This site poses a mixed chemical problem: a binder must cover hydrophobic side chains on helices dotted with acidic residues, while also satisfying the backbone hydrogen-bonding groups of a neighbouring strand. The target is a PqqD family protein from Bacillaceae, and the binder is an antibody Fv. All structures and outcomes here are model predictions, so experiments might show something different.

Target sequence: MAIKINKHIIFHEEKNESMLINFVDNYMIGLDQVSTLIWKELMKDRDEIEIINYLAEKYQEDKKLLYKDVKEFLNDLEQAGVIKK

Starting design: VH: EVQLVESGGGLVKPGGSLKLSCAASGFTFSSYKMSWVRQTPEKRLEWVAMIGGGIGSTYYPDSVKGRFTISRDNAKNTLYLQMSSLRSEDTAMYYCARLNDGNSFDYWGQGTLVTVSS VL: DIQMTQSPASQSASLGESVTITCLASQTLTTPVAWYQQKPGKSPQLLIYATSNLADGVPSRFSGSGSGTKFSFKISSLQAEDFVSYYCQQNLIPKFTFGGGTKLEIK

Here is the predicted structure of the unmutated complex.
Amino acid sequence: MAIKINKHIIFHEEKNESMLINFVDNYMIGLDQVSTLIWKELMKDRDEIEIINYLAEKYQEDKKLLYKDVKEFLNDLEQAGVIKK
Amino acid sequence: EVQLVESGGGLVKPGGSLKLSCAASGFTFSSYKMSWVRQTPEKRLEWVAMIGGGIGSTYYPDSVKGRFTISRDNAKNTLYLQMSSLRSEDTAMYYCARLNDGNSFDYWGQGTLVTVSS
Amino acid sequence: DIQMTQSPASQSASLGESVTITCLASQTLTTPVAWYQQKPGKSPQLLIYATSNLADGVPSRFSGSGSGTKFSFKISSLQAEDFVSYYCQQNLIPKFTFGGGTKLEIK
């Protein structure tokens, strides 16, 4: 399913630190290394399954564990109004 | 049994910095979202910061963004709050709290007091 | 930001009575509400999560309900230990907001 990014979100990356800023609601989300990769895939219009497959190959990790972690992160972003599924 | 023990509170001048710690035990720390919640002298409860369990994204309200940083060390079962550019309105009891699957705070520590005063 | 207006701010009641505390959200909530008890000098303790689910070990005289903008918390058959403070909380990430609290006092 297509995931839409809220147009009010600014992505900022500096010195391997990255963050999302909502300039209308004035909140900040810090991204760790894994969540930064997920965000970059979202900016490429990748869906949840494509992101899980990417991370599983990149980290040689179990897709079931990644599914749980990625789903939880994306649900949190949706509740925050950052994305819409 | 779940235990959360905060430390690092104290008296600090405006503009100062302070780092809080929360030692966790009795559960798989790395699996849980963790949060800091503060209670003001007026007894208002205010959420301060949250960090993810599996993916360590961090979340801040406008009142502390850019000034506070939540972090965790899963090897040490410890949650941190780095506070900078402290203001008098940051004076509060700071609680470490765990989130359940419904994003409610199911366990709280005893709190550590931060006083920001000239 | 979602404001949670909790009422009443204080309430007197007698042992064995029932009381209802309400929280009104400033907009329709799509996520549930939690309720906390705080005894003097102690940290808050979760009583109700997901609007109506009792946390472990919480007596059945506590209950919660509601949807949309209005959420209610009820204590049936008040016991002496229930005369403390209560807070509601909406849990929409990332801006958890709490009600202003209700202090319950014995009449």

Numbering is sequential along each chain, rather than by an antibody scheme. At the start, CDR-H2 lies against the target's helices and strand, heavy-chain K33 pairs with target D76, and CDR-L3 reaches target Y27, Q79 and A80.

## Round 1: CDR-H2

Q: What does heavy-chain S57A do to the starting design?

A: It is predicted to improve binding and becomes the current lead. Both serine and alanine rest against target F73. Removing the hydroxyl probably suits this aromatic surface, since burying a polar group costs it favourable contacts with water.

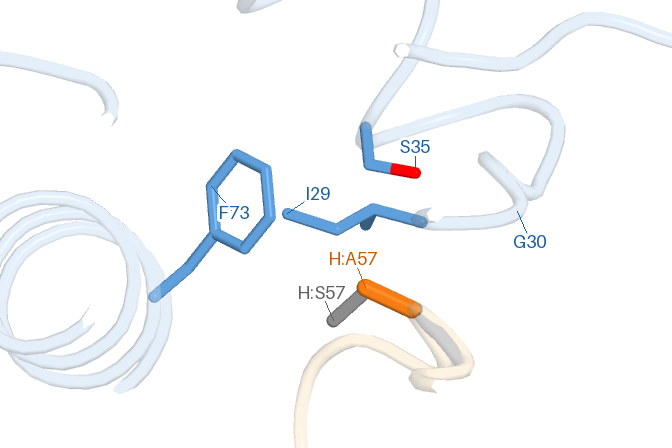
Heavy-chain S57A, with the old side chain gray, the new one orange, and target I29, G30, S35 and F73 blue. Only one of the repeated predictions is pictured each time, with dashes for its possible hydrogen bonds; some don't hold up in repeat predictions, and the text doesn't count them.

## Round 2: CDR-H1 and CDR-L1

Q: How does heavy-chain K33H fare with light-chain T31R?

A: The pair ranks far worse and is dropped. In the current lead, heavy-chain K33 lies against target E72 and forms a salt bridge with target D76, while light-chain T31 only grazes target Q79. The variant cannot be placed reliably. Histidine, shorter and mostly neutral, would be a poor partner for aspartate, but neither mutation is tested alone.

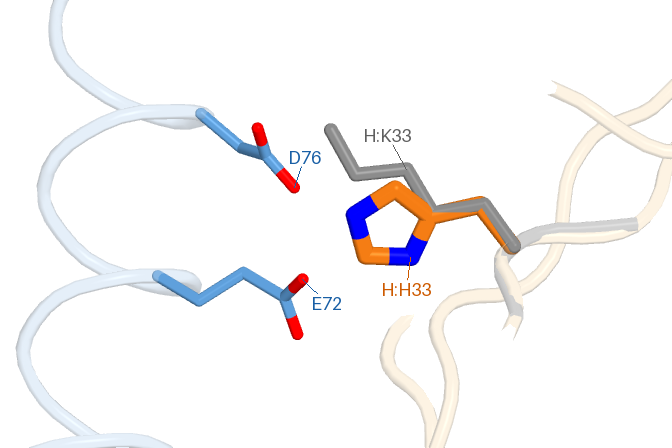
Heavy-chain K33H, overlaid on the earlier design's pose, with target E72 and D76.

## Round 3: CDR-H2

Q: Does adding a methyl group through heavy-chain G53A matter?

A: The mutation is predicted to be neutral and is not kept. Either residue merely brushes target E72, so the methyl appears to have little to engage.

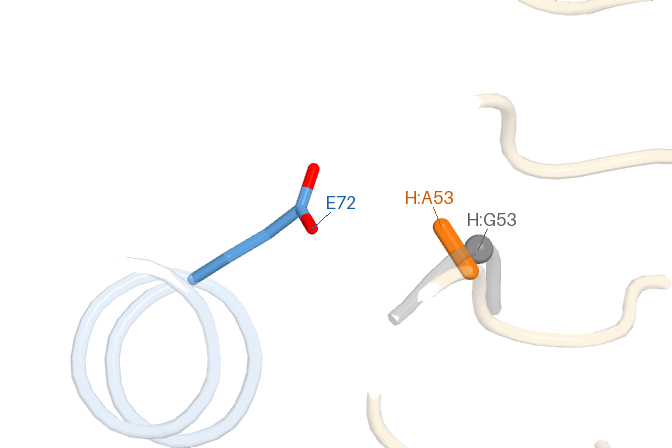
Heavy-chain G53A beside target E72.

## Round 4: CDR-L3

Q: What follows from light-chain P94I?

A: It underperforms in silico, and the current lead stands. Proline contacts target Y27 and A80, whereas isoleucine leaves the tyrosine and lies against target D76, Q79 and A80. Light-chain L92 also loses its packing against target Q79. In this version of the loop, the new contacts apparently do not repay the losses.

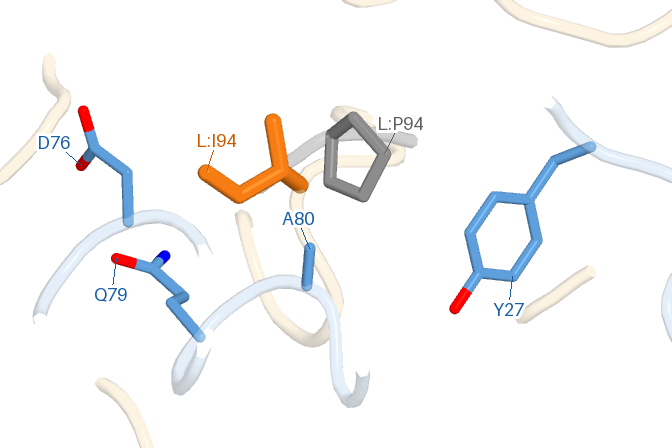
Light-chain P94I with target Y27, D76, Q79 and A80.

## Round 5: CDR-H1 and CDR-L3

Q: What happens when heavy-chain K33H is paired with light-chain I93N?

A: The combination is predicted to be strongly deleterious and is discarded. It replaces both the lysine that pairs with target D76 and an isoleucine lying against target D76 and Q79. No dependable binding geometry emerges. Heavy-chain K33H is a suspect shared with round 2, though again it has company.

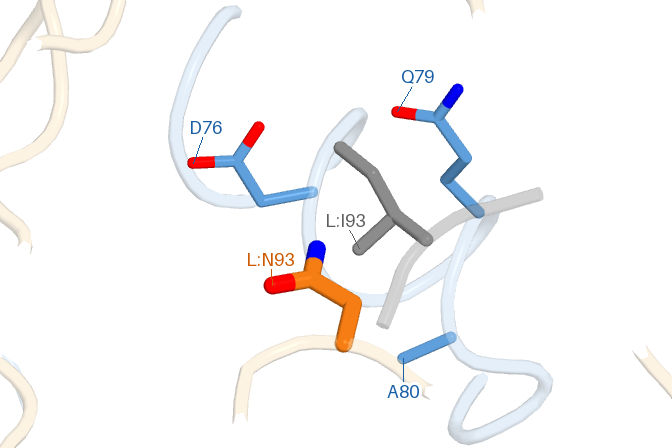
Light-chain I93N with target D76, Q79 and A80.

## Round 6: CDR-H2, CDR-H3 and CDR-L3

Q: How do heavy-chain I55P/Y59H/N103G and light-chain I93L compare with the current lead?

A: They rank far worse and are not retained. Heavy-chain I55 normally nestles among target V34, S35, D69, V70 and F73. Heavy-chain Y59 covers target I29, heavy-chain N103 hydrogen-bonds to target Q79, and light-chain I93 meets target D76 and Q79. Proline could spoil both the hydrophobic fit and the loop's shape, but the variant's placement is uncertain and no single cause can be assigned.

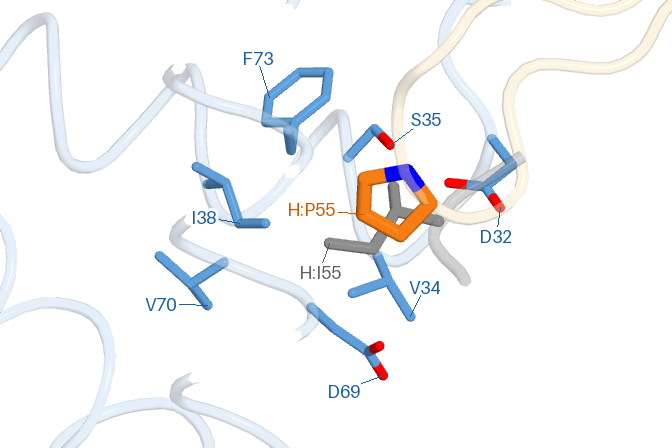
Heavy-chain I55P among target V34, S35, I38, D69, V70 and F73.

## Round 7: CDR-H2 and CDR-L1

Q: What is the effect of heavy-chain A57G/T58S/Y59N with light-chain T31N?

A: The set is predicted to impair binding severely, so the current lead stays. The heavy-chain mutations trim consecutive residues that meet target F73, G30 and I29, respectively; the light-chain site only skims target Q79. Lost nonpolar surface in CDR-H2 is a plausible cause, although there is no trustworthy model of the complex to confirm it.

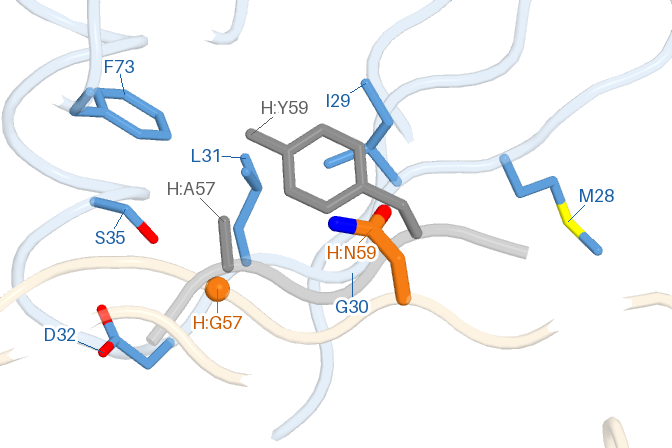
Heavy-chain A57G/Y59N with target M28 through D32, S35 and F73.

## Round 8: CDR-H2, CDR-H3 and CDR-L3

Q: Where does heavy-chain G56N/A57M/N103T plus light-chain L92I rank?

A: It ranks far worse and is set aside. In the current lead, the backbone of heavy-chain G56 bonds to target D32, heavy-chain A57 touches target F73, and the other two sites contact target Q79. The variant has no reliable orientation on the target. Methionine may be too bulky where alanine fits, but its effect is not isolated.

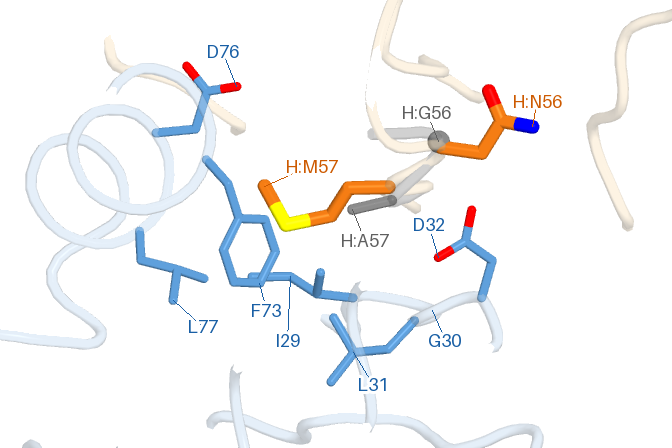
Heavy-chain G56N/A57M near target I29, D32, F73, D76 and L77.

## Round 9: CDR-H2

Q: What does heavy-chain G54K/T58S do?

A: It outperforms the current lead in silico and replaces it. Heavy-chain G54 hardly reaches target D69 and E72, but lysine lies against target D69, plausibly helped by their opposite charges, although no salt bridge is seen. Heavy-chain S58 keeps the backbone pairing with target G30 while losing threonine's side-chain hydrogen bond. Heavy-chain I55 also gains contact with target I38. The credit belongs to the pair.

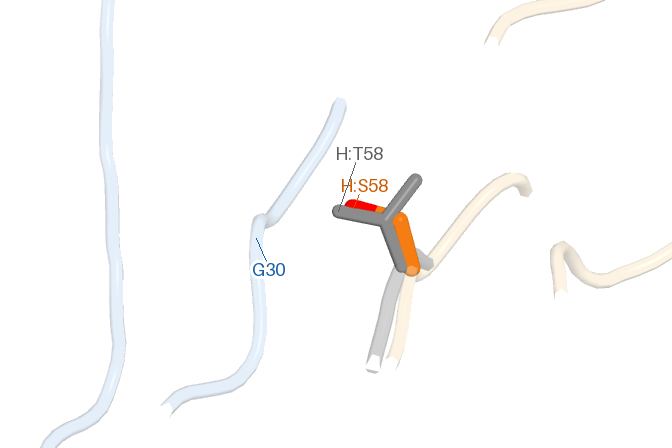
Heavy-chain T58S beside target G30.

## Round 10: CDR-H2 and CDR-L3

Q: How does heavy-chain G53A/G56K perform with light-chain L92Y/P94I?

A: The combination is predicted to be beneficial and becomes the current lead. Heavy-chain K56 keeps the backbone hydrogen bond to target D32 and adds packing against that acidic residue, while heavy-chain A53 remains peripheral. Light-chain Y92 trades packing for a backbone hydrogen bond to target Q79. Light-chain I94 leaves target Y27 to lie along target D76, Q79 and A80, this time also bonding backbone to backbone with the glutamine.

Elsewhere, heavy-chain Y59 gains target A80 and light-chain I93 loses target D76. Since light-chain P94I alone ranks worse in round 4, its new neighbours may either accommodate it or outweigh its cost.

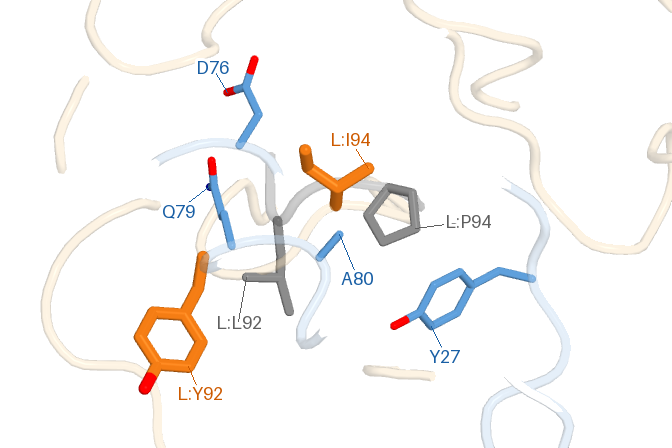
Light-chain L92Y/P94I with target Y27, D76, Q79 and A80.

## Round 11: CDR-H2 and CDR-L3

Q: What comes of heavy-chain K56N with light-chain I94V?

A: The variant ranks about the same and is not adopted. Asparagine preserves the contacts with target D32, suggesting that positive charge is not essential there. Valine keeps target A80 and exchanges target D76 and Q79 for Y27, while light-chain I93 takes over the vacated packing. Heavy-chain S58 gains a bond to target G30, but heavy-chain I55, Y59 and K65 lose contacts with target I38, A80 and N26, respectively. These shifts seem to balance.

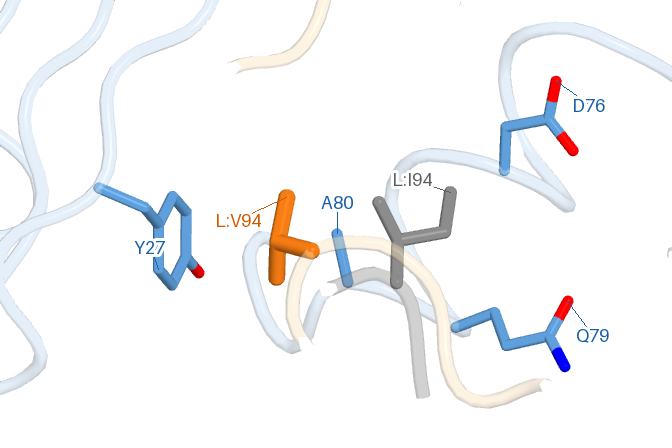
Light-chain I94V with target Y27, D76, Q79 and A80.

## Round 12: CDR-H2

Q: What does heavy-chain Y59N do on its own?

A: It is predicted to impair binding greatly, and tyrosine stays. The aromatic ring covers target I29 and A80, whereas the small, polar asparagine scarcely reaches target M28 and I29. Heavy-chain K65 loses its bond to target N26, light-chain Y92 and I94 lose theirs to target Q79, and heavy-chain D101 approaches the like-charged target E72. New contacts from light-chain T31 and N91 to target Q79 do not compensate. The ring probably helps seat both chains, which may also partly explain round 7.

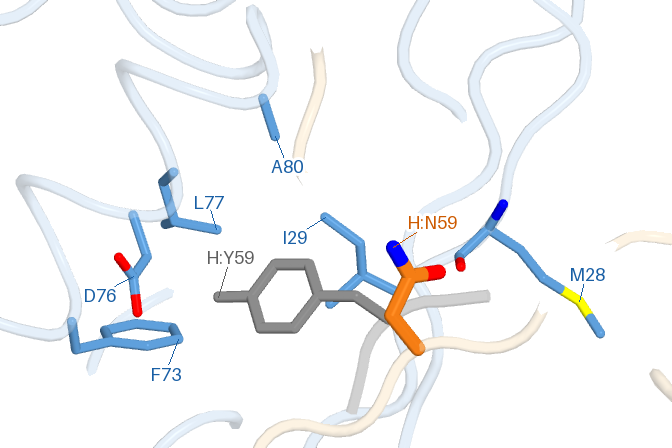
Heavy-chain Y59N with target M28, I29, F73, D76, L77 and A80.

## Round 13: CDR-H1 and CDR-L3

Q: How does heavy-chain K33H fare alongside light-chain I94T?

A: This pair ranks worse and is left behind. Histidine still contacts target E72 and D76, but a hydrogen bond replaces the salt bridge. Threonine touches target A80 and bonds to its backbone, giving up target D76 and Q79. Light-chain I93 gains target D25, while other contacts with target I38, N26 and Q79 disappear. Loss of the charge pair would fit all three variants containing heavy-chain K33H, though none isolates it.

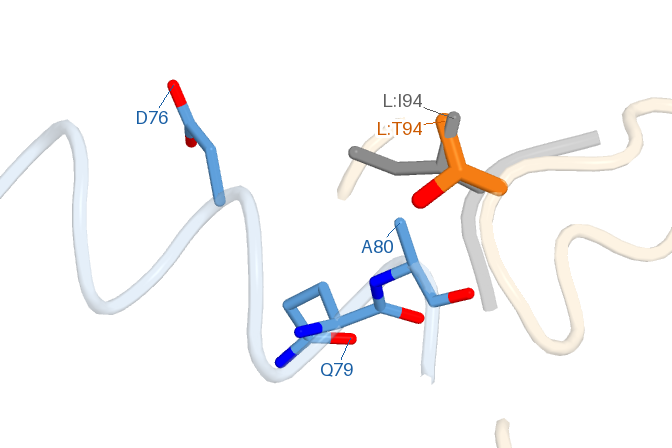
Light-chain I94T with target D76, Q79 and A80.

## Round 14: CDR-H2 and CDR-L3

Q: What results from heavy-chain S58T with light-chain N91T/I93K/K95I?

A: The set is predicted to be neutral, leaving the current lead in place. Heavy-chain T58 restores the side-chain bond to target G30. Light-chain T91 keeps a backbone bond to target Q79, which light-chain K93, like the isoleucine before it, only grazes. Light-chain I95 still lies against target Y27 but cannot make lysine's bonds to the backbone of target D25 and N26. Heavy-chain Y59 gains target D76 as heavy-chain contacts with target I38 and N26 lapse, so gains and losses may cancel.

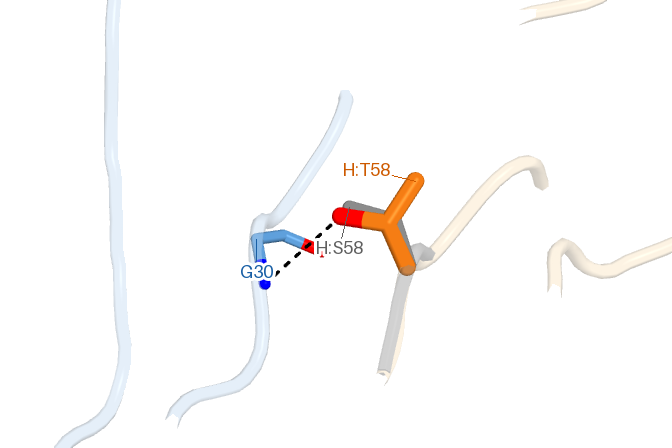
Heavy-chain S58T beside target G30.

## Round 15: CDR-H2, CDR-L1 and CDR-L3

Q: What is the effect of heavy-chain A53G/S58T with light-chain T30G/N91T?

A: The variant performs about equally in silico and is not carried forward. Heavy-chain position 53 still just brushes target E72, and light-chain position 30 has no consistent contact. Light-chain position 91 bonds to target Q79 through its backbone, which may explain its tolerance. The extra bond from heavy-chain T58 to target G30 again brings no net gain, and heavy-chain K65 loses its bond to target N26.

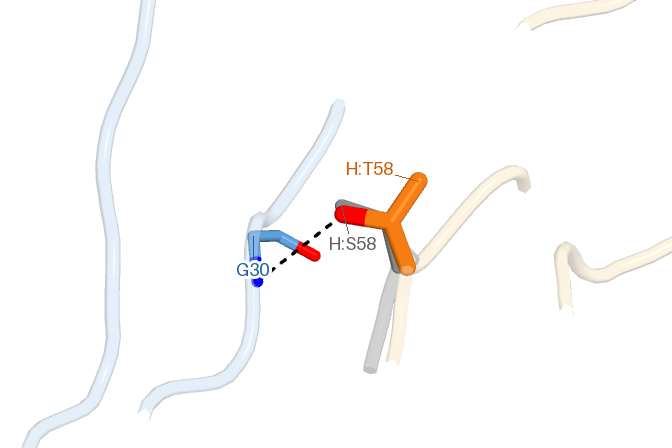
Heavy-chain S58T with target G30.

## Round 16: CDR-H2

Q: How does heavy-chain A53L/A57K compare with the current lead?

A: It underperforms by a wide margin in silico and is rejected. Heavy-chain A53 sits at the fringe near target E72, while heavy-chain A57 rests on target F73. A long, charged lysine would plausibly fit poorly against that ring, but the variant cannot be positioned with confidence, and leucine may contribute too.

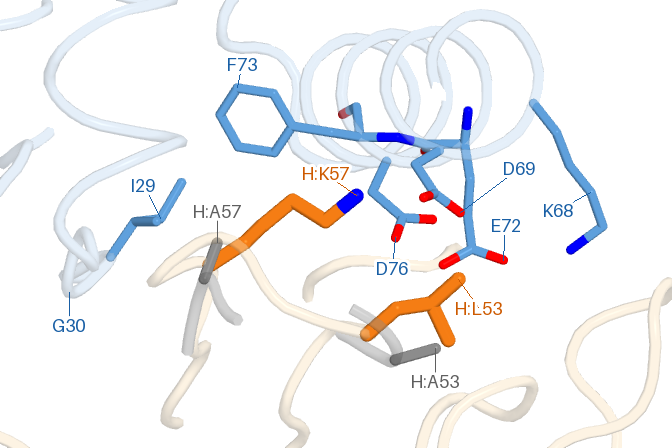
Heavy-chain A53L/A57K, overlaid on the earlier design's pose, near target I29, D69, E72, F73 and D76.

## What the predictions favour

The best design is the one from round 10, carrying heavy-chain G53A/G54K/G56K/S57A/T58S and light-chain L92Y/P94I. It ranks far better than the start, and its interface is modelled with confidence.

Final design: VH: EVQLVESGGGLVKPGGSLKLSCAASGFTFSSYKMSWVRQTPEKRLEWVAMIGAKIKASYYPDSVKGRFTISRDNAKNTLYLQMSSLRSEDTAMYYCARLNDGNSFDYWGQGTLVTVSS VL: DIQMTQSPASQSASLGESVTITCLASQTLTTPVAWYQQKPGKSPQLLIYATSNLADGVPSRFSGSGSGTKFSFKISSLQAEDFVSYYCQQNYIIKFTFGGGTKLEIK

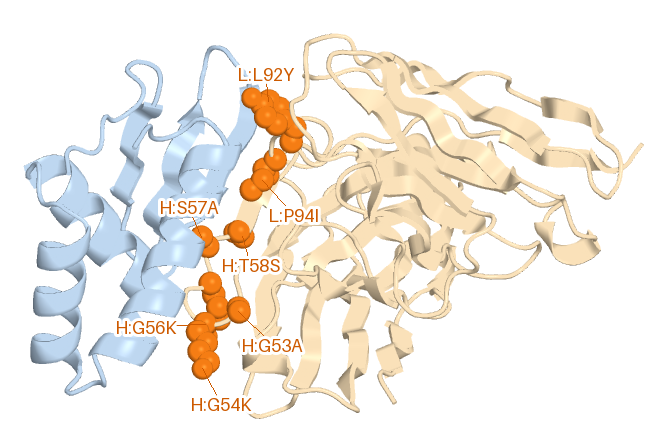
The whole final complex, with the target pale blue, the binder pale orange, and side chains that differ from the start as orange spheres.

The predictions favour a nonpolar core in CDR-H2. Single mutations support alanine at heavy-chain position 57, against target F73, and tyrosine at heavy-chain position 59, over target I29 and A80. Heavy-chain I55 fills the patch around target V34, V70 and F73, though its case rests mainly on contacts.

Around this core, the favoured designs meet acidic residues with lysine: heavy-chain K33 at target D76 and heavy-chain K54 at target D69, both on evidence from combined mutations. Heavy-chain position 56 accepts lysine or asparagine beside target D32, and heavy-chain position 58 pairs its backbone with target G30 as either serine or threonine. CDR-L3 allows more variety while engaging target Y27, Q79 and A80, with a nonpolar residue at light-chain position 94 whose best shape seems to depend on its neighbours.

The predictions argue most directly against replacing heavy-chain Y59 with a small polar residue. More tentatively, they disfavour histidine at heavy-chain position 33, proline at heavy-chain position 55, and long side chains at heavy-chain position 57.